# Side-chain swaps in a nanobody against an Asp23/Gls24 family protein

Target sequence: MEPAEHVEPAERVEAALLAHPSVARLHGGFASYLPGRRVDGVRLTDRTAVSVVLRAGRPIPEVVEELRAAVREVAGPAPVDITVADLEDL

Starting nanobody sequence: QVQLVETGGGLVQPGGSLRLSCTASGYTFSNYAMNWVRQAPGKGLEWLSGIYPKGKNTYYVDSVKGRFTISRDNAKNTLYLQMNSLQPDDTAVYFCARRDAGYTGEIRDYWGQGTQVTVSS

Co-folded model of the target and the binder:
């Protein structure tokens, strides 16, 4: 068994976002602070806020809805706010 | 430690079907999103489809929507790709992949060895 797994809610959200190939990285406009580390681009309150840099190529609204569904699957039913902070060329 | 092993590739005529399988070990499969990626001869990697841990949410690139279906069986630690209506352009090595975040948020990919799919008359 791999020694590190996604145990914190913010880490699960981070992993779900990065697993989508249209996501280039998370954007560090805000963060979640965990014991011993920081997760940039994820903030969990009564809402889940995420900020991402996307790769160009697919329609942004379609990618955003895929990301929203992914976050809800791993983090539960709280409303999800997605910011696309930038686009990278292909 | 993470091991991904693809099977089910082969030679098929245009219009045919294949089902690829990927058996995962060395980690808790049901905690991770999984992907299928292909590399056609002389081409770069194409990320075709993904499926999230509970198996409820999926994505597909346009070139395979309606023809390919990703699925997973968490009890068997197995990822699947059902490929229908295959055409010569689908000829490629197909990889099972786990894309994940490292400690500092960097992308970390784990790959299988790949399985060859050849669509030819």
């Amino acid at each position: 068994m791999e020694p590190a797994e996604h145990v914190e809610p913010a880490e699960r959200v981070e992993a779900a976002l990065l697993a989508h190939p249209s996501v280039a990285r998370l954007h560090g406009g805000f963060a979640s602070y965990l014991p011993g580390r920081r997760v940039d681009g994820v903030r969990l309150t009564d809402r889940t806020a995420v900020s991402v840099v996307l790769r160009a190529g697919r329609p942004i609204p379609e990618v955003v809805e895929e990301l929203r569904a992914a976050v809800r699957e791993v983090a539960g039913p709280a409303p999800v706010d997605i910011t696309v902070a930038d686009l990278e060329d292909l | 430690q993470v091991q991904l092993v693809e099977t089910g590739g082969g030679l098929v005529q245009p219009g045919g079907s294949l089902r690829l399988s990927c058996t995962a070990s060395g980690y808790t499969f049901s905690n991770y999103a999984m992907n299928w990626v292909r590399q056609a001869p002389g081409k770069g990697l194409e990320w075709l489809s993904g499926i999230y841990p509970k198996g409820k949410n999926t994505y597909y690139v346009d070139s395979v929507k309606g023809r390919f279906t990703i699925s997973r069986d968490n009890a068997k630690n197995t990822l699947y790709l059902q490929m229908n209506s295959l055409q010569p352009d689908d000829t490629a090595v197909y990889f099972c992949a786990r894309r994940d975040a490292g400690y500092t948020g960097e992308i970390r990919d784990y790959w299988g060895q790949g399985t060859q799919v050849t669509v030819s008359s």

The target is an Asp23/Gls24 family envelope stress response protein from Pseudonocardiaceae, or possibly one domain of it. The site includes its acidic N-terminal loop, a helix bearing Glu14, Leu18 and Ala19, the following loop at Pro21, a strand at Arg37, and another helix bearing Glu73.

The nanobody meets this surface mainly through its three binding loops, CDR1, CDR2 and CDR3. Numbering runs sequentially along each chain and follows no antibody scheme. All structures and effects on binding are computed, not measured. Each trial alters the current lead, meaning the best design so far.

## Trial 1: R99K

Problem: Arg99 in CDR3 rests against target Leu18 and Ala19, near the target's similarly charged Arg55. True or false: compared with the starting design, R99K changes binding very little?

Solution: False; predicted binding deteriorates. Lysine only grazes target Ala15, Leu18 and Ala19. The charge is unchanged, so arginine's broader end probably covers this helix better.

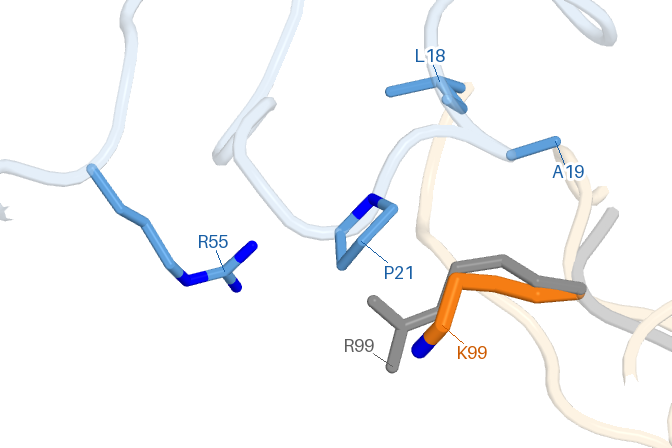
R99K beside target Leu18, Ala19 and Arg55, with the old side chain gray, the new one orange and target residues blue. Each close-up shows one of several predicted models, with close polar atoms joined by dashes; the text goes by what most predictions agree on, which may be fewer bonds.

## Trial 2: R98D

Problem: Arg98 in CDR3 forms a salt bridge with target Glu2. Is R98D likely to harm binding?

Solution: Yes, the predicted harm is large, and the nanobody cannot be placed reliably. Reversing the charge probably turns attraction to the acidic loop into repulsion.

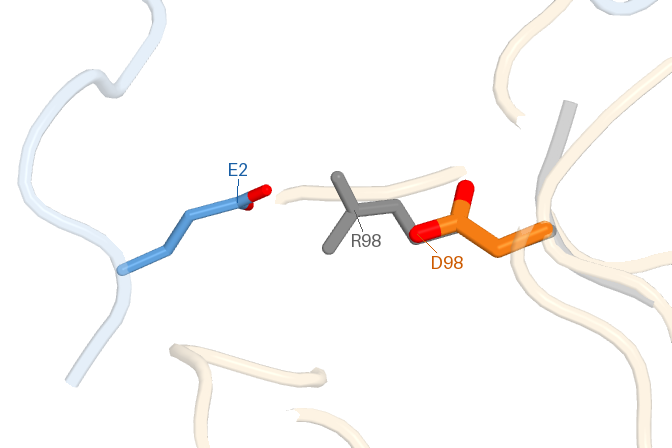
R98D shown with target Glu2.

## Trial 3: Y52F

Problem: Tyr52 in CDR2 lies against target Ala16 and Ala70 and hydrogen-bonds to the Ala16 backbone. How does Y52F alter the interaction?

Solution: The modelled interaction is greatly diminished, with no dependable pose. Phenylalanine lacks the hydroxyl, which suggests that a bulky ring suits this spot only when a hydrogen bond anchors it.

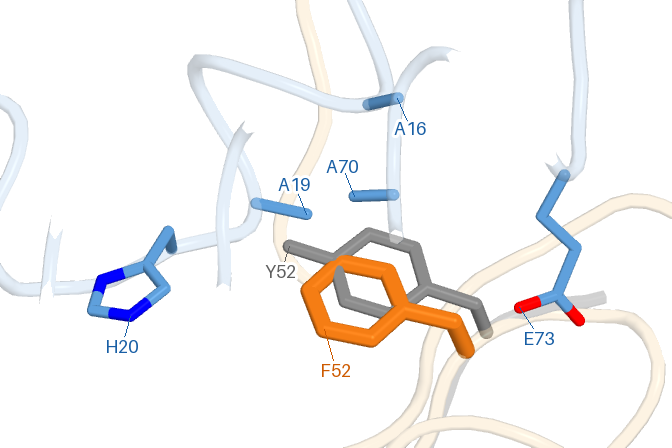
Y52F among target Ala16, Ala19 and Ala70.

## Trial 4: G105S

Problem: Gly105 in CDR3 only brushes target Glu14, Leu18 and Arg37. Does G105S reduce binding?

Solution: No, it increases predicted binding, and this variant becomes the current lead. Ser105 hydrogen-bonds to target Glu14 and Arg37. A small hydroxyl group, able both to donate and to accept, seems well suited to these oppositely charged partners.

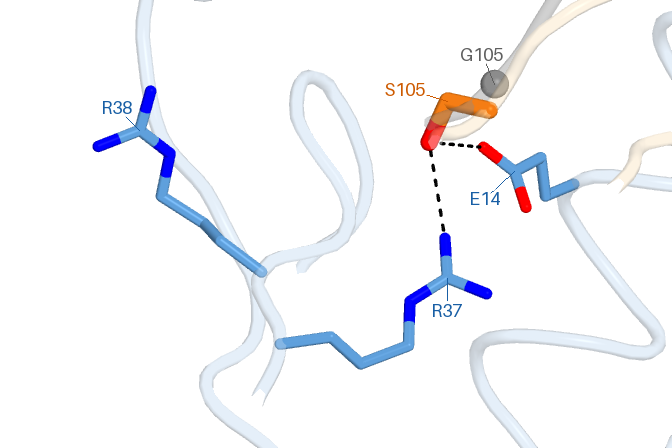
G105S with target Glu14, Arg37 and Arg38.

## Trial 5: K54Y/R108Y

Problem: Lys54 in CDR2 leans on target Glu73 and gives it a backbone hydrogen bond. Arg108 in CDR3 has no steady target contact. Will the target be bound less tightly after K54Y/R108Y?

Solution: Yes, far less tightly in the prediction, which finds no convincing arrangement. Losing two positive charges against an acidic target may hurt, as may the added rings, but neither swap can be singled out.

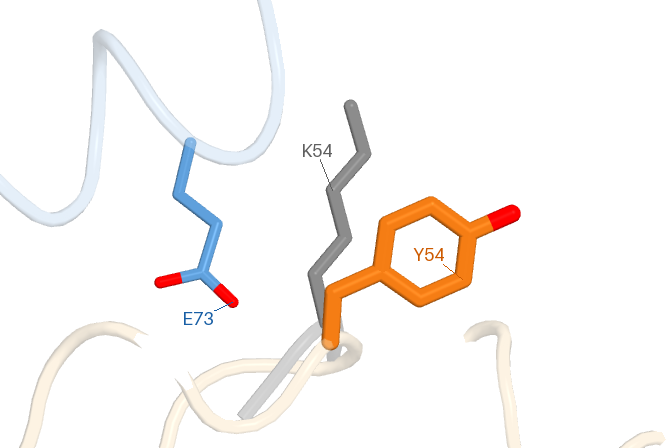
K54Y next to target Glu73.

## Trial 6: R99F/S105T

Problem: In CDR3, Arg99 covers target Leu18 and Ala19, while Ser105 links target Glu14 and Arg37. Does R99F/S105T strengthen or weaken the complex?

Solution: It weakens the modelled complex severely, leaving the pose uncertain. A rigid ring may fit poorly at 99, or threonine's extra methyl may crowd position 105.

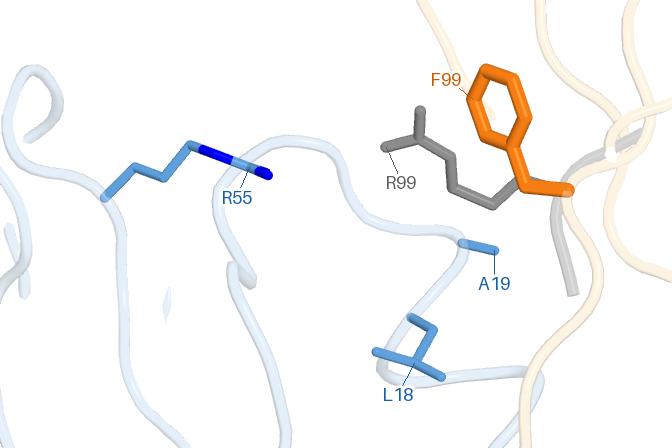
R99F with target Leu18, Ala19 and Arg55.

## Trial 7: Y52V

Problem: Tyr52 in CDR2 hydrogen-bonds to the target's Ala16 backbone and touches target Ala16, Ala70 and Glu73. True or false: Y52V changes binding very little?

Solution: True; predicted binding is about the same, and the current lead keeps tyrosine. The nanobody shifts, bringing its Val52, Ala33 and Asn35 to target Ala19, while its Tyr32, Pro53 and Lys54 lose contacts. Valine, being smaller than phenylalanine, may permit a repositioning that offsets the lost bond.

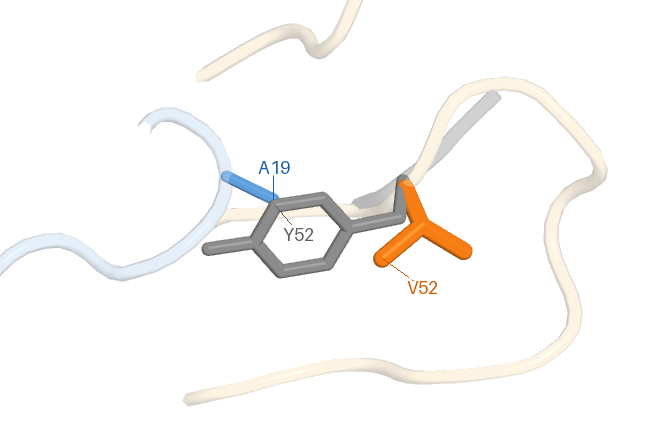
Y52V beside target Ala19.

## Trial 8: Y59G

Problem: Tyr59 in CDR2 sits against the target loop at His20 and Pro21. Is Y59G likely to be harmful?

Solution: Yes, it is predicted to be very harmful, and no reliable pose emerges. Glycine removes the whole side chain, probably uncovering this patch and perhaps loosening the nanobody's backbone.

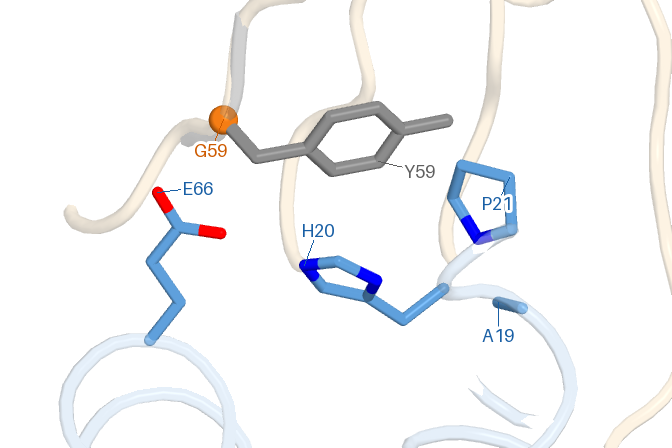
Y59G near target His20, Pro21 and Glu66.

## Trial 9: G26R

Problem: Gly26 in CDR1 scarcely reaches target Glu2. How does G26R alter the interaction?

Solution: The computed interaction is enhanced, and G26R joins G105S in the current lead. Arg26 forms a backbone-to-backbone hydrogen bond with target Glu2. That bond does not use the side chain, so arginine may help by shaping CDR1 or by attracting the acidic loop.

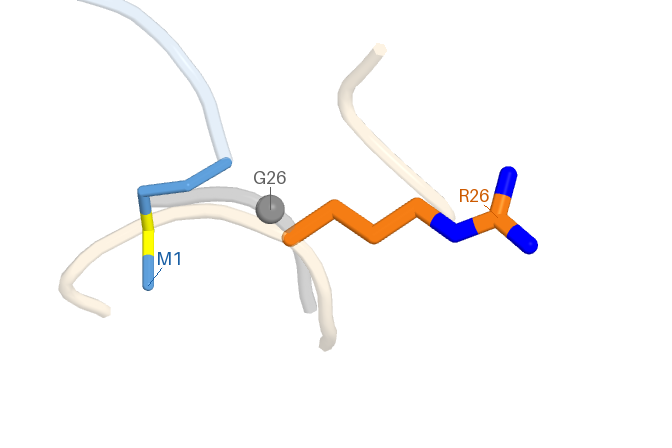
G26R alongside target Met1.

## Trial 10: K54S/N57T

Problem: In CDR2, Lys54 touches target Glu73 and gives it a backbone hydrogen bond. Asn57 bonds to that glutamate through backbone and side chain, and also touches target Ala69 and bonds to its backbone. Does K54S/N57T reduce binding?

Solution: No, predicted binding increases, and both swaps enter the current lead. Ser54 adds a side-chain hydrogen bond to target Glu73, while Thr57 keeps the old contacts except the bond to target Ala69. Binder Pro53 and Gly55 lose contacts. Short hydroxyl side chains seem to suit the glutamate, though the credit belongs to the pair.

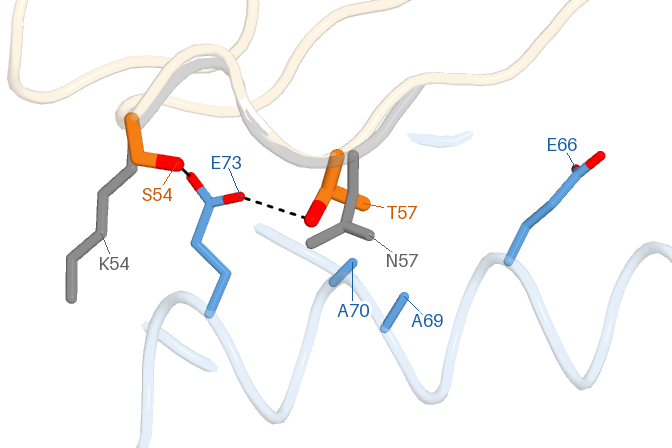
K54S/N57T with target Ala69, Ala70 and Glu73.

## Trial 11: Y59Q

Problem: Tyr59 in CDR2 now contacts target His20, Pro21 and Glu66. Will the target be bound less tightly after Y59Q?

Solution: Yes, binding is expected to be much weaker, with no trustworthy placement. Flexible, polar glutamine probably cannot replace a flat aromatic face against the histidine and proline rings.

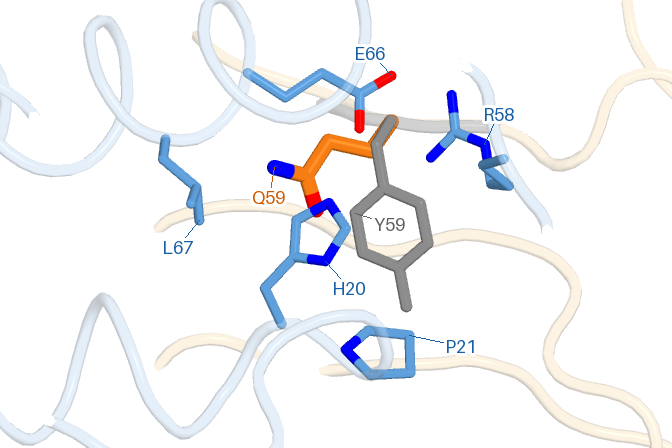
Y59Q among target His20, Pro21 and Glu66.

## Trial 12: R99L/G102N

Problem: In CDR3, Arg99 lies over target Leu18 and Ala19, and Gly102 skims target Glu14 and Arg37. Does R99L/G102N strengthen or weaken the complex?

Solution: It weakens the predicted complex greatly, and the binding geometry is unresolved. Leucine may lack arginine's reach, or the loop may need glycine's flexibility; the trial cannot separate these.

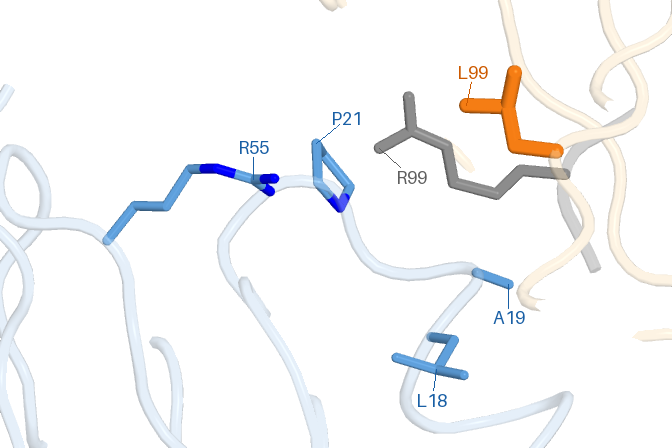
R99L beside target Leu18, Ala19 and Arg55.

## Trial 13: S105N

Problem: Ser105 in CDR3 hydrogen-bonds to target Glu14 and Arg37. True or false: S105N changes binding very little?

Solution: False; computed binding deteriorates sharply. Asn105 instead touches target Leu26 and bonds to its backbone, and binder Tyr103 loses its hold on target Arg37. The larger amide apparently cannot fit where serine does and disturbs the loop.

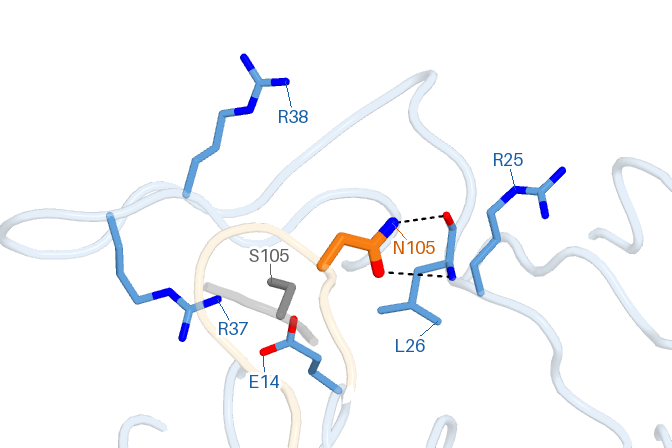
S105N with target Glu14, Leu26 and Arg37.

## Trial 14: S54R/R99I

Problem: Ser54 in CDR2 hydrogen-bonds to target Glu73, and Arg99 in CDR3 meets target Leu18 and Ala19. Is S54R/R99I likely to harm binding?

Solution: Yes, the predicted loss is large, with no credible pose. The charge changes look helpful near target Glu73 and Arg55, but losing serine's hydroxyl or the shape of Arg99 may outweigh them.

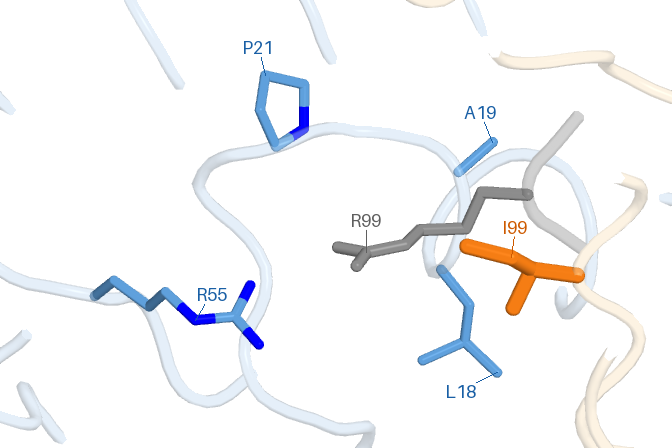
R99I near target Leu18, Ala19 and Arg55.

## Trial 15: Y27R/Y59F

Problem: Tyr27 in CDR1 touches target Glu2, and Tyr59 in CDR2 touches target His20, Pro21 and Glu66. How does Y27R/Y59F alter the interaction?

Solution: The predicted interaction is greatly diminished. Both new residues keep those partners, and Phe59 adds target Ala19 and Ala70. However, the nanobody shifts: its Ala33 and Asn35 gain contacts, while its Tyr32 leaves target His6 and its Tyr52 loses the bond to target Ala16. The losses may outweigh the gains, and either swap could be responsible.

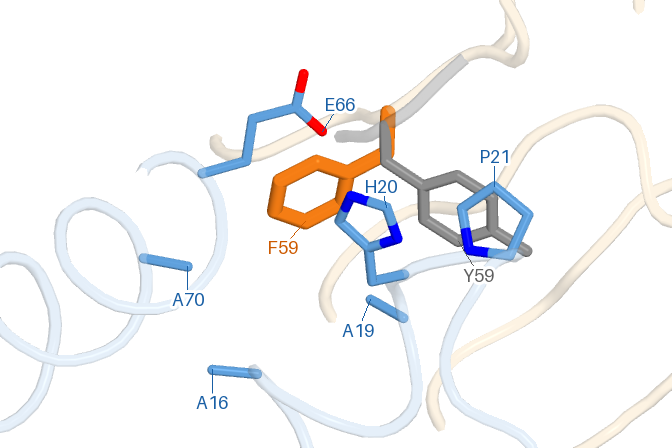
Y59F among target Ala19, His20, Pro21 and Glu66.

## Trial 16: Y103P

Problem: Tyr103 in CDR3 hydrogen-bonds to the backbone of target Gly36. It also rests on target Arg37 and bonds to it through its own backbone. Does Y103P reduce binding?

Solution: No, predicted binding holds, though the current lead is unchanged. Pro103 retains the backbone bond to target Arg37, and binder Asp100 gains a hydrogen bond to target His6. The backbone may matter more here than the ring, or the new bond may compensate.

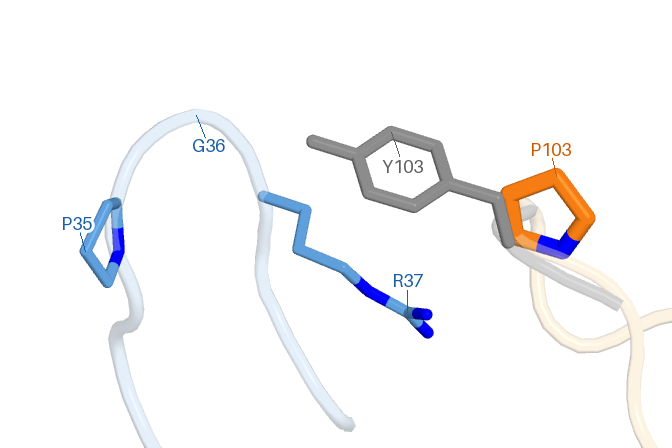
Y103P beside target Pro35, Gly36 and Arg37.

## Trial 17: I107T

Problem: Ile107 in CDR3 nestles against target Leu18. Will the target be bound less tightly after I107T?

Solution: Yes, modelled binding is far weaker, and the nanobody finds no settled position. Smaller, polar threonine probably makes a poor partner for the hydrophobic leucine.

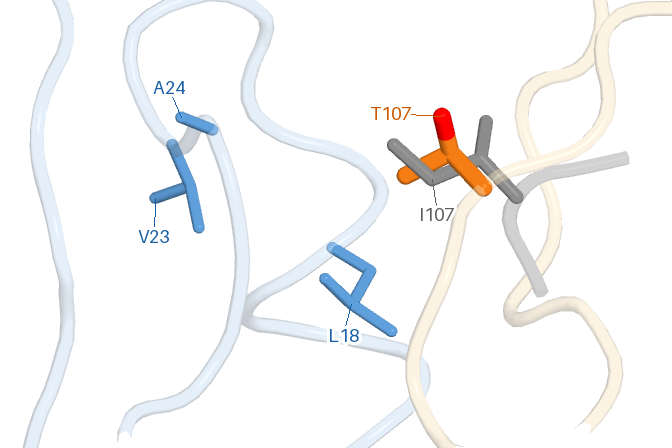
I107T with target Leu18, Val23 and Ala24.

## What this target wants from a binder

The best design overall carries G26R/K54S/N57T/G105S and is predicted to bind far better than the starting nanobody.

Final sequence: QVQLVETGGGLVQPGGSLRLSCTASRYTFSNYAMNWVRQAPGKGLEWLSGIYPSGKTTYYVDSVKGRFTISRDNAKNTLYLQMNSLQPDDTAVYFCARRDAGYTSEIRDYWGQGTQVTVSS

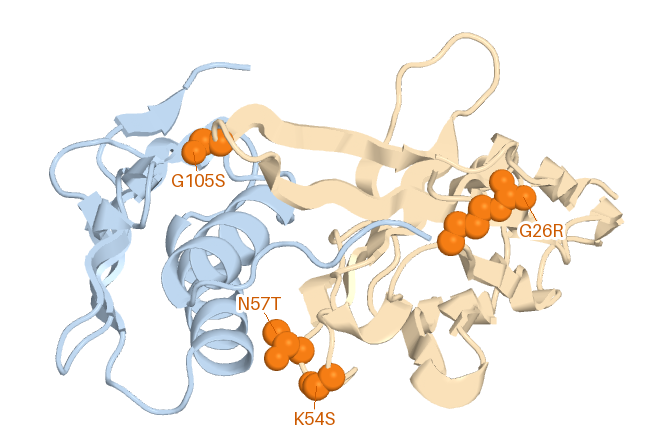
The whole final complex, with the target pale blue, the binder pale orange and side chains that differ from the start as orange spheres.

At the target's charged spots, the predictions favor small hydroxyl side chains: binder Ser105 for target Glu14 and Arg37, and binder Ser54 and Thr57, tested only together, for target Glu73. Near target Glu2 they favor arginine at binder positions 26 and 98.

Along the target stretch from Ala16 to Pro21, they favor larger side chains on the binder: long Arg99, hydrophobic Ile107 and aromatic Tyr59. Binder position 52 accepts tyrosine or, with a shifted pose, valine, and position 103 tolerates proline.

The predictions argue against an acid at binder position 98, lysine at 99, phenylalanine at 52, asparagine at 105, threonine at 107 and loss of the ring at 59. Several of these swaps look mild, so similar chemistry alone is a poor guide to fit on this surface.